The starting design was a 68-residue minibinder with two helices joined by a loop. It was modelled on a largely helical surface of its target, the CxC1-like cysteine cluster associated with KDZ transposases domain-containing protein of Hydnum rufescens UP504, for which the sequence used may represent a single domain. All structures and outcomes were determined computationally, not measured by experiment.

Target sequence: MQAHHWSTSVLPALIRPYMRFQREHSGAYQAEEQSWFICKCGSQHHSLEVVCVHMECVKDITLDICKCRPAPVQLVQCGFFPCSLVHPALAVSLNMLEFIAELFLHIAPNERGWAATLVKYLKACRYCFVTADLFRHHFANALAHYQQLVRLVNAEVEKLVDCLQALLSGEDCVAPQLDKTTSVNG

Starting design: DDDDDDDDDDDAWAAEAEAQLRALRNQLKRAEPIEKHPDLTPEQKEMVADAIAQIKILMRFAERLLRQ

Binder helix 1, the loop and the early part of helix 2 covered a hydrophobic strip formed by target V157, L160, V161, L164 and L168. Binder E46 and D50 faced a basic cluster of target R16, R20 and R23, and the far end of helix 2 reached target E102 and H106. Each candidate was compared with the reference, the best design up to that point. Residues belong to the binder unless assigned to the target.

The first candidate carried Q27D/R30S/Q54S. In helix 1, Q27 had grazed target V157 and E158, while R30 had lain against target V161, with a salt bridge to target D162 and a hydrogen bond to target Q165. Q54, in helix 2, had rested on target V153 and V157. The modelled interaction got weaker, and no reliable pose emerged. The serines probably gave up useful contacts, and the aspartate may have been repelled by target E158, but these effects could not be separated.

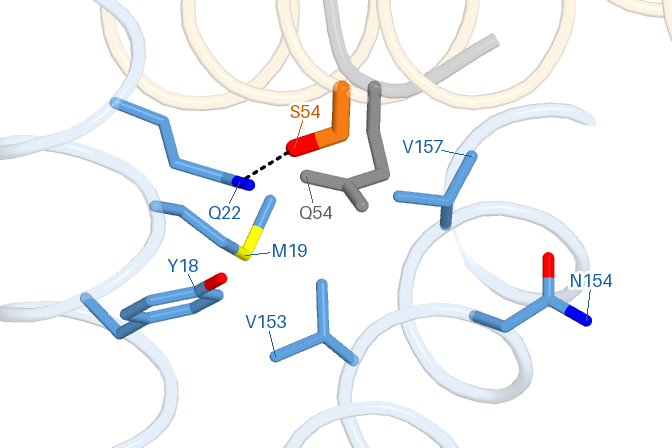
Q54S near target V153, N154 and V157, with the old side chain in gray, the new one in orange and target residues in blue. Only one of the repeated predictions is pictured each time, with dashes for its possible hydrogen bonds; the text goes by what most predictions agree on, which may be fewer bonds.

E46V/A49T altered helix 2, where E46 had formed salt bridges with target R20 and R23 and A49 had leaned on that same R23. Predicted binding was essentially unchanged, so the starting design remained the reference. V46 found no lasting partner and T49 only brushed target R23. The salt bridges from position 46 thus appeared dispensable, perhaps because D50 also served the basic cluster.

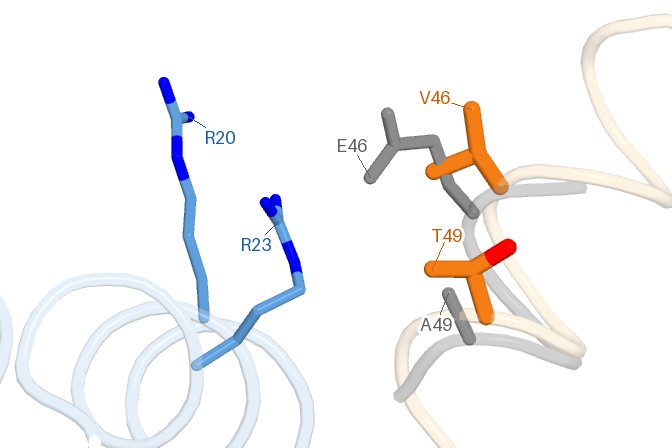
E46V and A49T beside target R20 and R23.

E46D/Q54W/L58Q again replaced the glutamate paired with target R20 and R23 and the glutamine on target V153 and V157, along with a helix 2 leucine that had skimmed target N154. This candidate was a far better predicted binder and became the reference. W54 nestled among target Y18, Q22, V150, V153, N154 and V157 and hydrogen-bonded to target N154. D46 kept the bridge to target R20, Q58 had no persistent partner, and A31 left target V161. Although not tested alone, the tryptophan was the likeliest source of the gain, since its broad ring can cover nonpolar surface while donating a hydrogen bond.

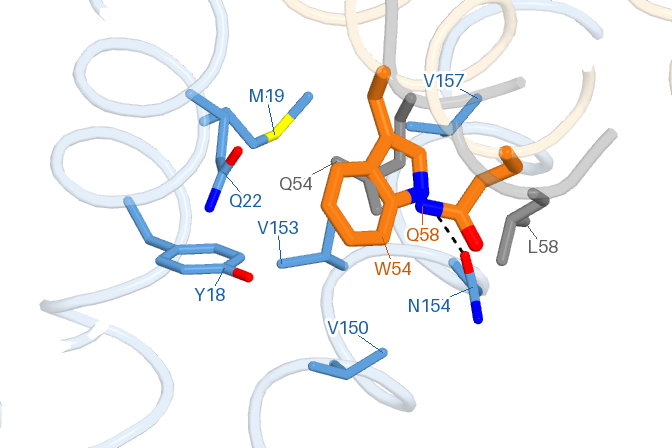
Q54W and L58Q with target Y18, Q22, V150, V153, N154 and V157.

Next came I34T/A49I/A53D. I34, in helix 1, had sat against target L164, Q165 and L168, and both helix 2 alanines had touched target R23. The calculation strongly disfavored the combination and could not place the binder with confidence. Threonine may have been too small and polar for the leucine patch, or the larger residues may have crowded target R23 despite the complementary charge of D53.

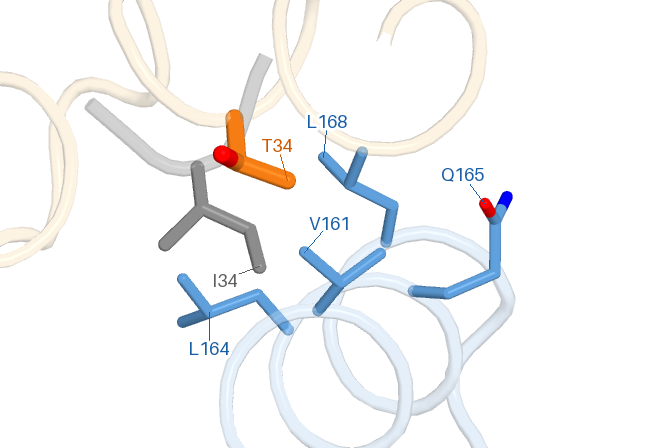
I34T facing target L164, Q165 and L168.

H37A/W54F changed the loop histidine on target L168 and the tryptophan lodged between target Y18 and V157. The pair was predicted to weaken binding greatly. A37 still reached target L168, but F54 retained only target V153 and N154 and formed no hydrogen bond. Elsewhere, D46 gained a bridge to target R16 and D50 lost its packing against target R20. The smaller ring probably underfilled the site, although H37A may have contributed.

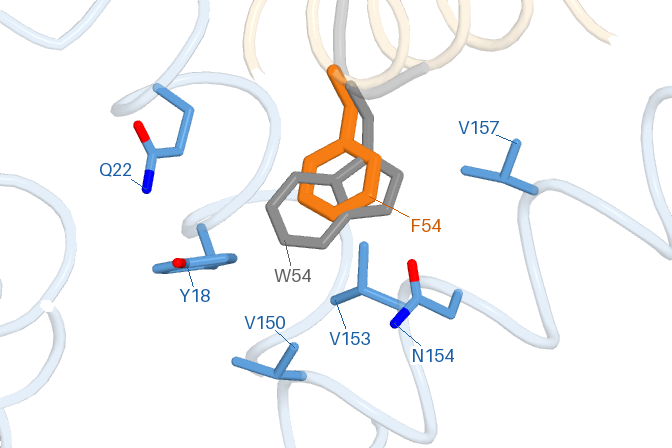
W54F among target Y18, Q22, V150, V153, N154 and V157.

In R30A/Q44M/V48R, the arginine that engaged target V161, D162 and Q165 was replaced together with two helix 2 residues. Q44 had rested on target L164, and V48 had lightly touched target L160 and L164. The result was a poorer predicted binder. A30 kept only a packing contact with target Q165, while M44 and R48 made glancing contacts. New interactions elsewhere, including H37 with target L167, did not compensate. Loss of the arginine's salt bridge and hydrogen bond was a plausible cause, consistent with the earlier candidate containing R30S.

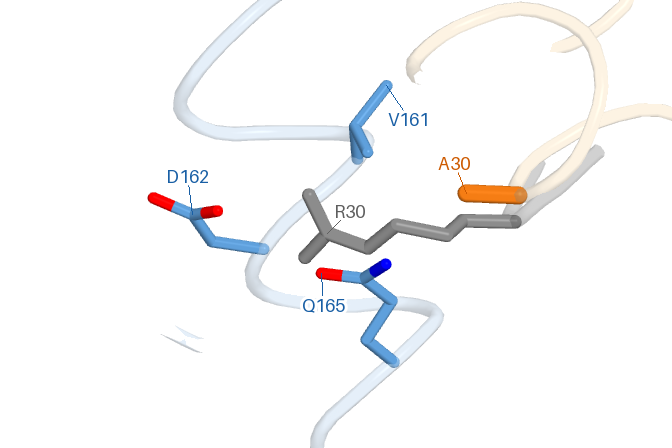
R30A opposite target V161, D162 and Q165.

D46Q/I55Y exchanged the aspartate bridged to target R20 and a helix 2 isoleucine lying on target V157. The modelled interaction became weaker. Q46 only grazed target R23, Y55 stayed on target V157, and R30 no longer packed against target Q165. Because the charge at position 46 had earlier been removed at no evident cost, the bulk of the tyrosine may have mattered more.

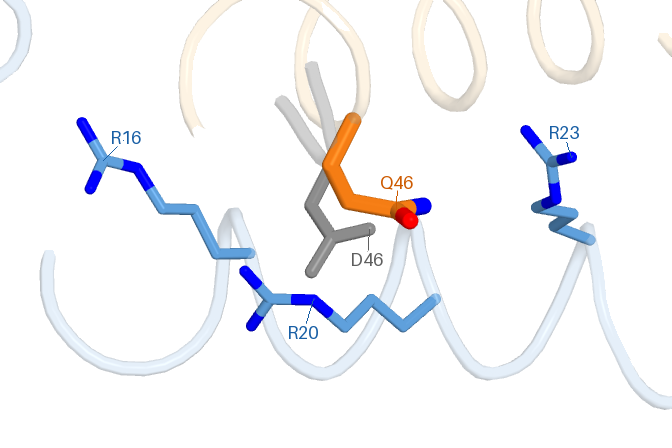
D46Q near target R16, R20 and R23.

Q27R/I57N involved the glutamine at the edge of target V157 and E158 and a helix 2 isoleucine that had contacted target Q22 and S26. The calculation favored this candidate, and both substitutions were carried forward. R27 formed a salt bridge with target E158, N57 hydrogen-bonded to target Q22, and R64 regained its starting bridge to target E102. Both new side chains plausibly matched their polar surroundings better.

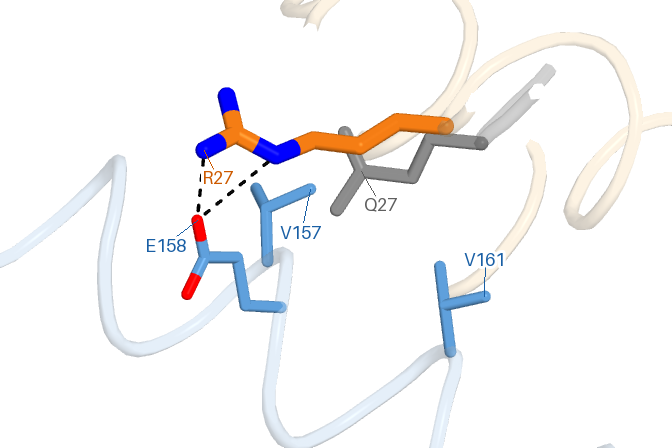
Q27R beside target V157, E158 and V161.

H37Y/A51M enlarged the loop residue on target L168 and the helix 2 alanine on target V157. Predicted binding weakened sharply. Y37 remained on target L168 and M51 extended to target L160 and V161, but Q44 left target L164 and the bridge from R64 to target E102 disappeared. The methionine may have wedged the helices away from the target, so that local gains cost contacts elsewhere.

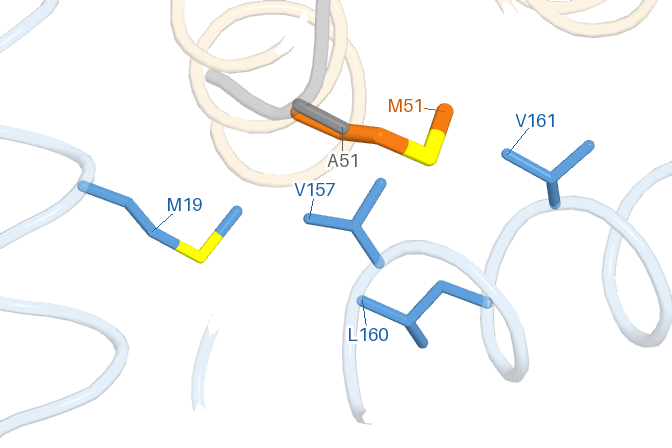
A51M with target M19, V157, L160 and V161.

A51Q/F61L replaced the same alanine on target V157 and a helix 2 phenylalanine in slight contact with target E98 and E102. This was a much poorer predicted binder, with no dependable pose. Taken with A51M, it suggested little room at position 51, though neither substitution was tested alone.

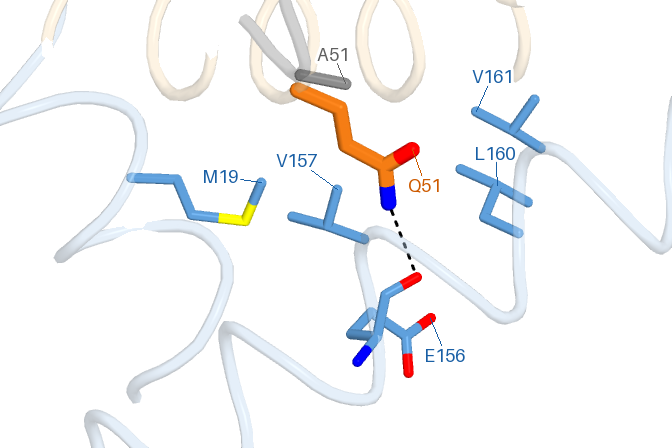
A51Q facing target M19, V157, L160 and V161.

W13R/L40V acted at opposite ends of the interface, where W13 in helix 1 had lain against target H106 and L40 in the loop against target L168. The modelled interaction got stronger, making this the reference. R13 hydrogen-bonded to the backbone of target L105, and V40 preserved the contact with target L168. The long, flexible arginine may have supplied a polar anchor, although the valine could share the credit.

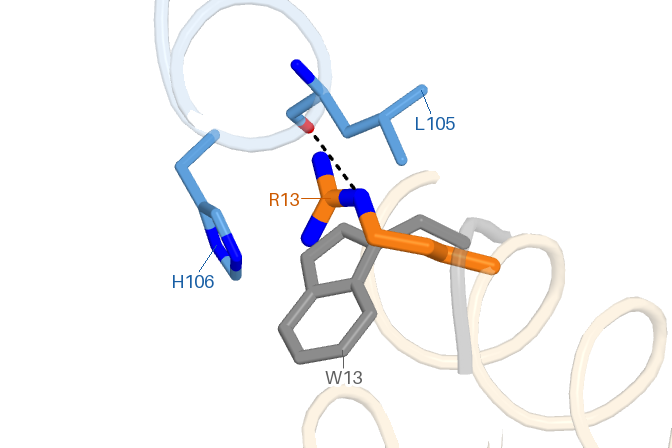
W13R next to target L105 and H106.

Q44D/L65V shortened two helix 2 residues, which had rested on target L164 and L105, respectively. The calculation disfavored the pair. D44 still met target L164, but V65 merely skimmed target E102 and H106, and F61 shifted from target L105 to E98. Uncovering target L105 probably cost hydrophobic contact, and a carboxylate may also have suited target L164 poorly.

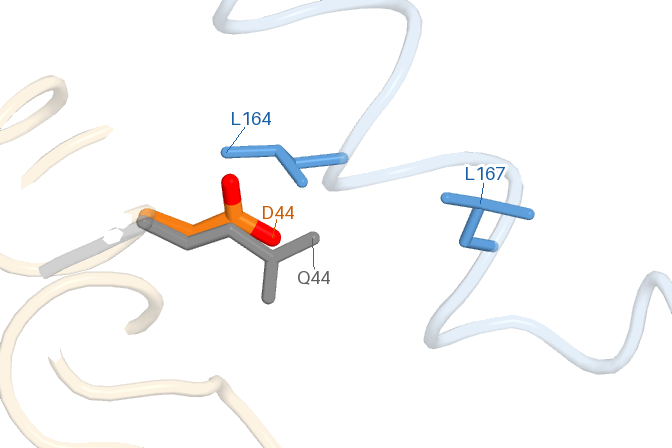
Q44D near target L164 and L167.

D5N/R27S changed two helix 1 residues. D5 had no regular partner, and R27 by then only brushed target V157 and E158. The modelled interaction stayed about the same, and the reference was kept. Neither new residue engaged the target consistently. The R27 salt bridge therefore seemed unimportant, pointing to N57 as the more likely source of the earlier gain.

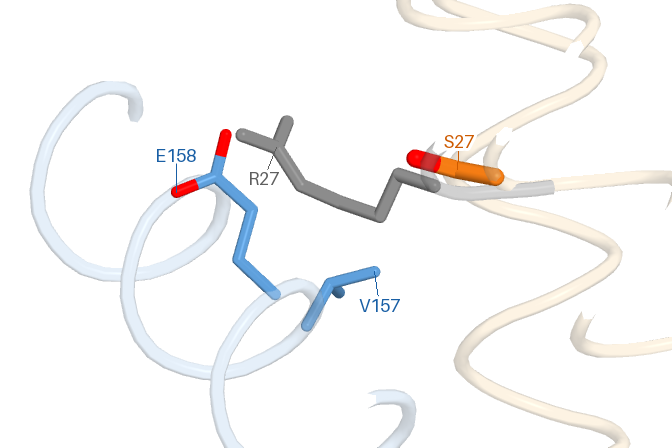
R27S beside target V157 and E158.

A53L/F61M replaced the alanine on target R23 and the phenylalanine, which in this reference covered target E102 and L105. The substitutions were predicted to weaken binding. L53 stayed on target R23, whereas M61 kept only target E102. R13 also lost its hydrogen bond, and D50 its packing against target R20. Methionine may have covered target L105 less well than the ring, and leucine may have crowded the basic cluster.

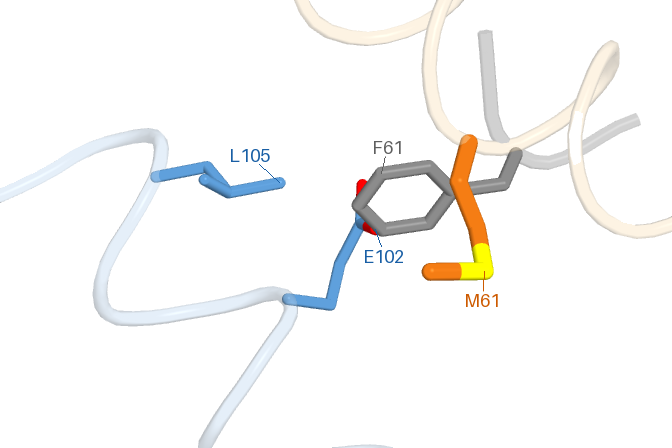
F61M with target E102 and L105.

Q44D/N57L/L65V repeated the substitutions at the residues facing target L164 and L105 and also replaced the asparagine hydrogen-bonded to target Q22. The modelled interaction was far weaker. L57 touched target Q22 without a hydrogen bond, and V65 had no stable contact. V48 gained target L160, but F61 left target E102 and L105, and R64 lost its salt bridge. Since Q44D/L65V alone had cost less, the extra loss was attributable to N57L in this background, supporting a polar residue there.

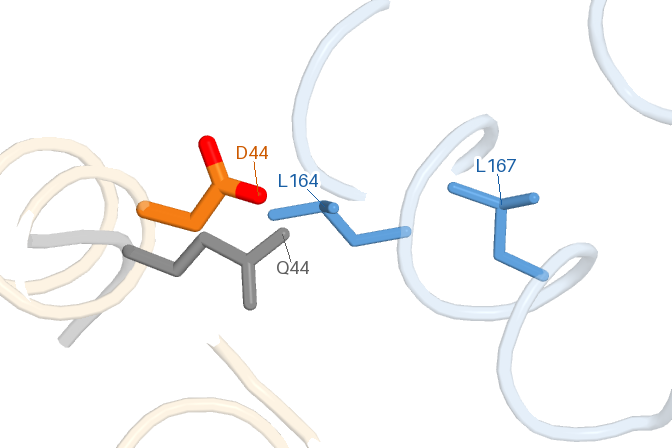
Q44D opposite target L164 and L167.

M47E/F61P altered a helix 2 methionine spanning target R16 and L160 and the phenylalanine on target E102 and L105. The candidate was disfavored by the calculation. E47 formed a salt bridge with target R16 but gave up target L160, and P61 scarcely reached target E102. R64 and L65 also lost their partners, suggesting that proline distorted the end of the helix.

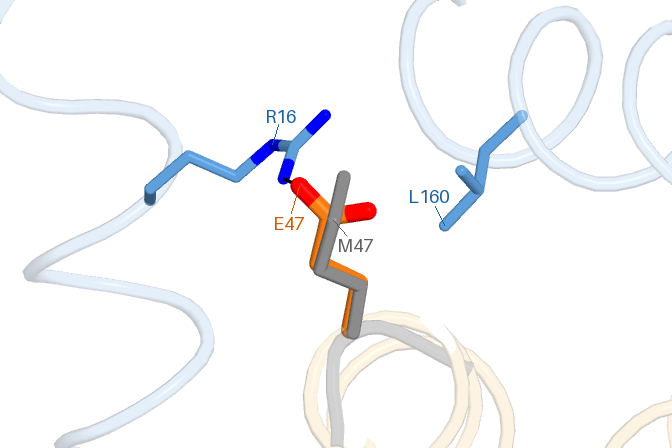
M47E near target R16 and L160.

The best design overall combined E46D/Q54W/L58Q, Q27R/I57N and W13R/L40V. It was a far better predicted binder than the starting design, and its interface was modelled with confidence.

Final design: DDDDDDDDDDDARAAEAEAQLRALRNRLKRAEPIEKHPDVTPEQKDMVADAIAWIKNQMRFAERLLRQ

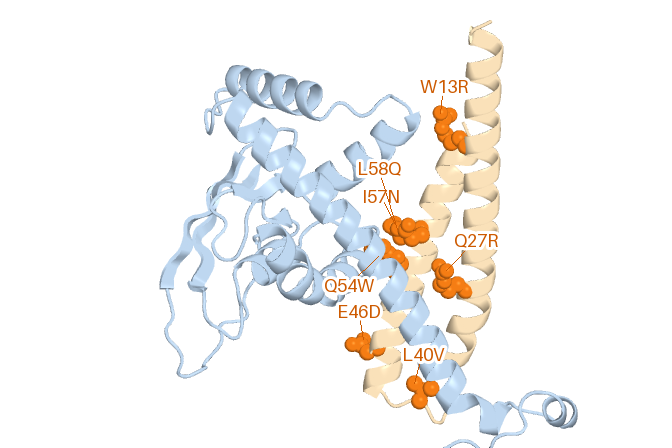
The final complex, with the target in pale blue, the binder in pale orange and side chains that differ from the start as orange spheres.

Overall, the predictions favored tryptophan at binder position 54, between target Y18 and V157, and asparagine at 57, hydrogen-bonded to target Q22. Along the target's hydrophobic strip, they favored designs with nonpolar I34, V40, M47 and I55, a small A51, and H37 and Q44 left in place. Target L105 appeared best served by F61 and L65, with R13 reaching its backbone. Complementary charges bordered these patches, with R30 at target D162, R64 at target E102 and D50 at target R20 and R23, while charge at binder positions 27 and 46 seemed optional. The calculations argued against smaller residues at 30, 34, 54 and 65, bulkier ones at 51, 53 and 55, leucine at 57 and loss of the ring at 61, although nearly all of these preferences were inferred from substitutions made in combination.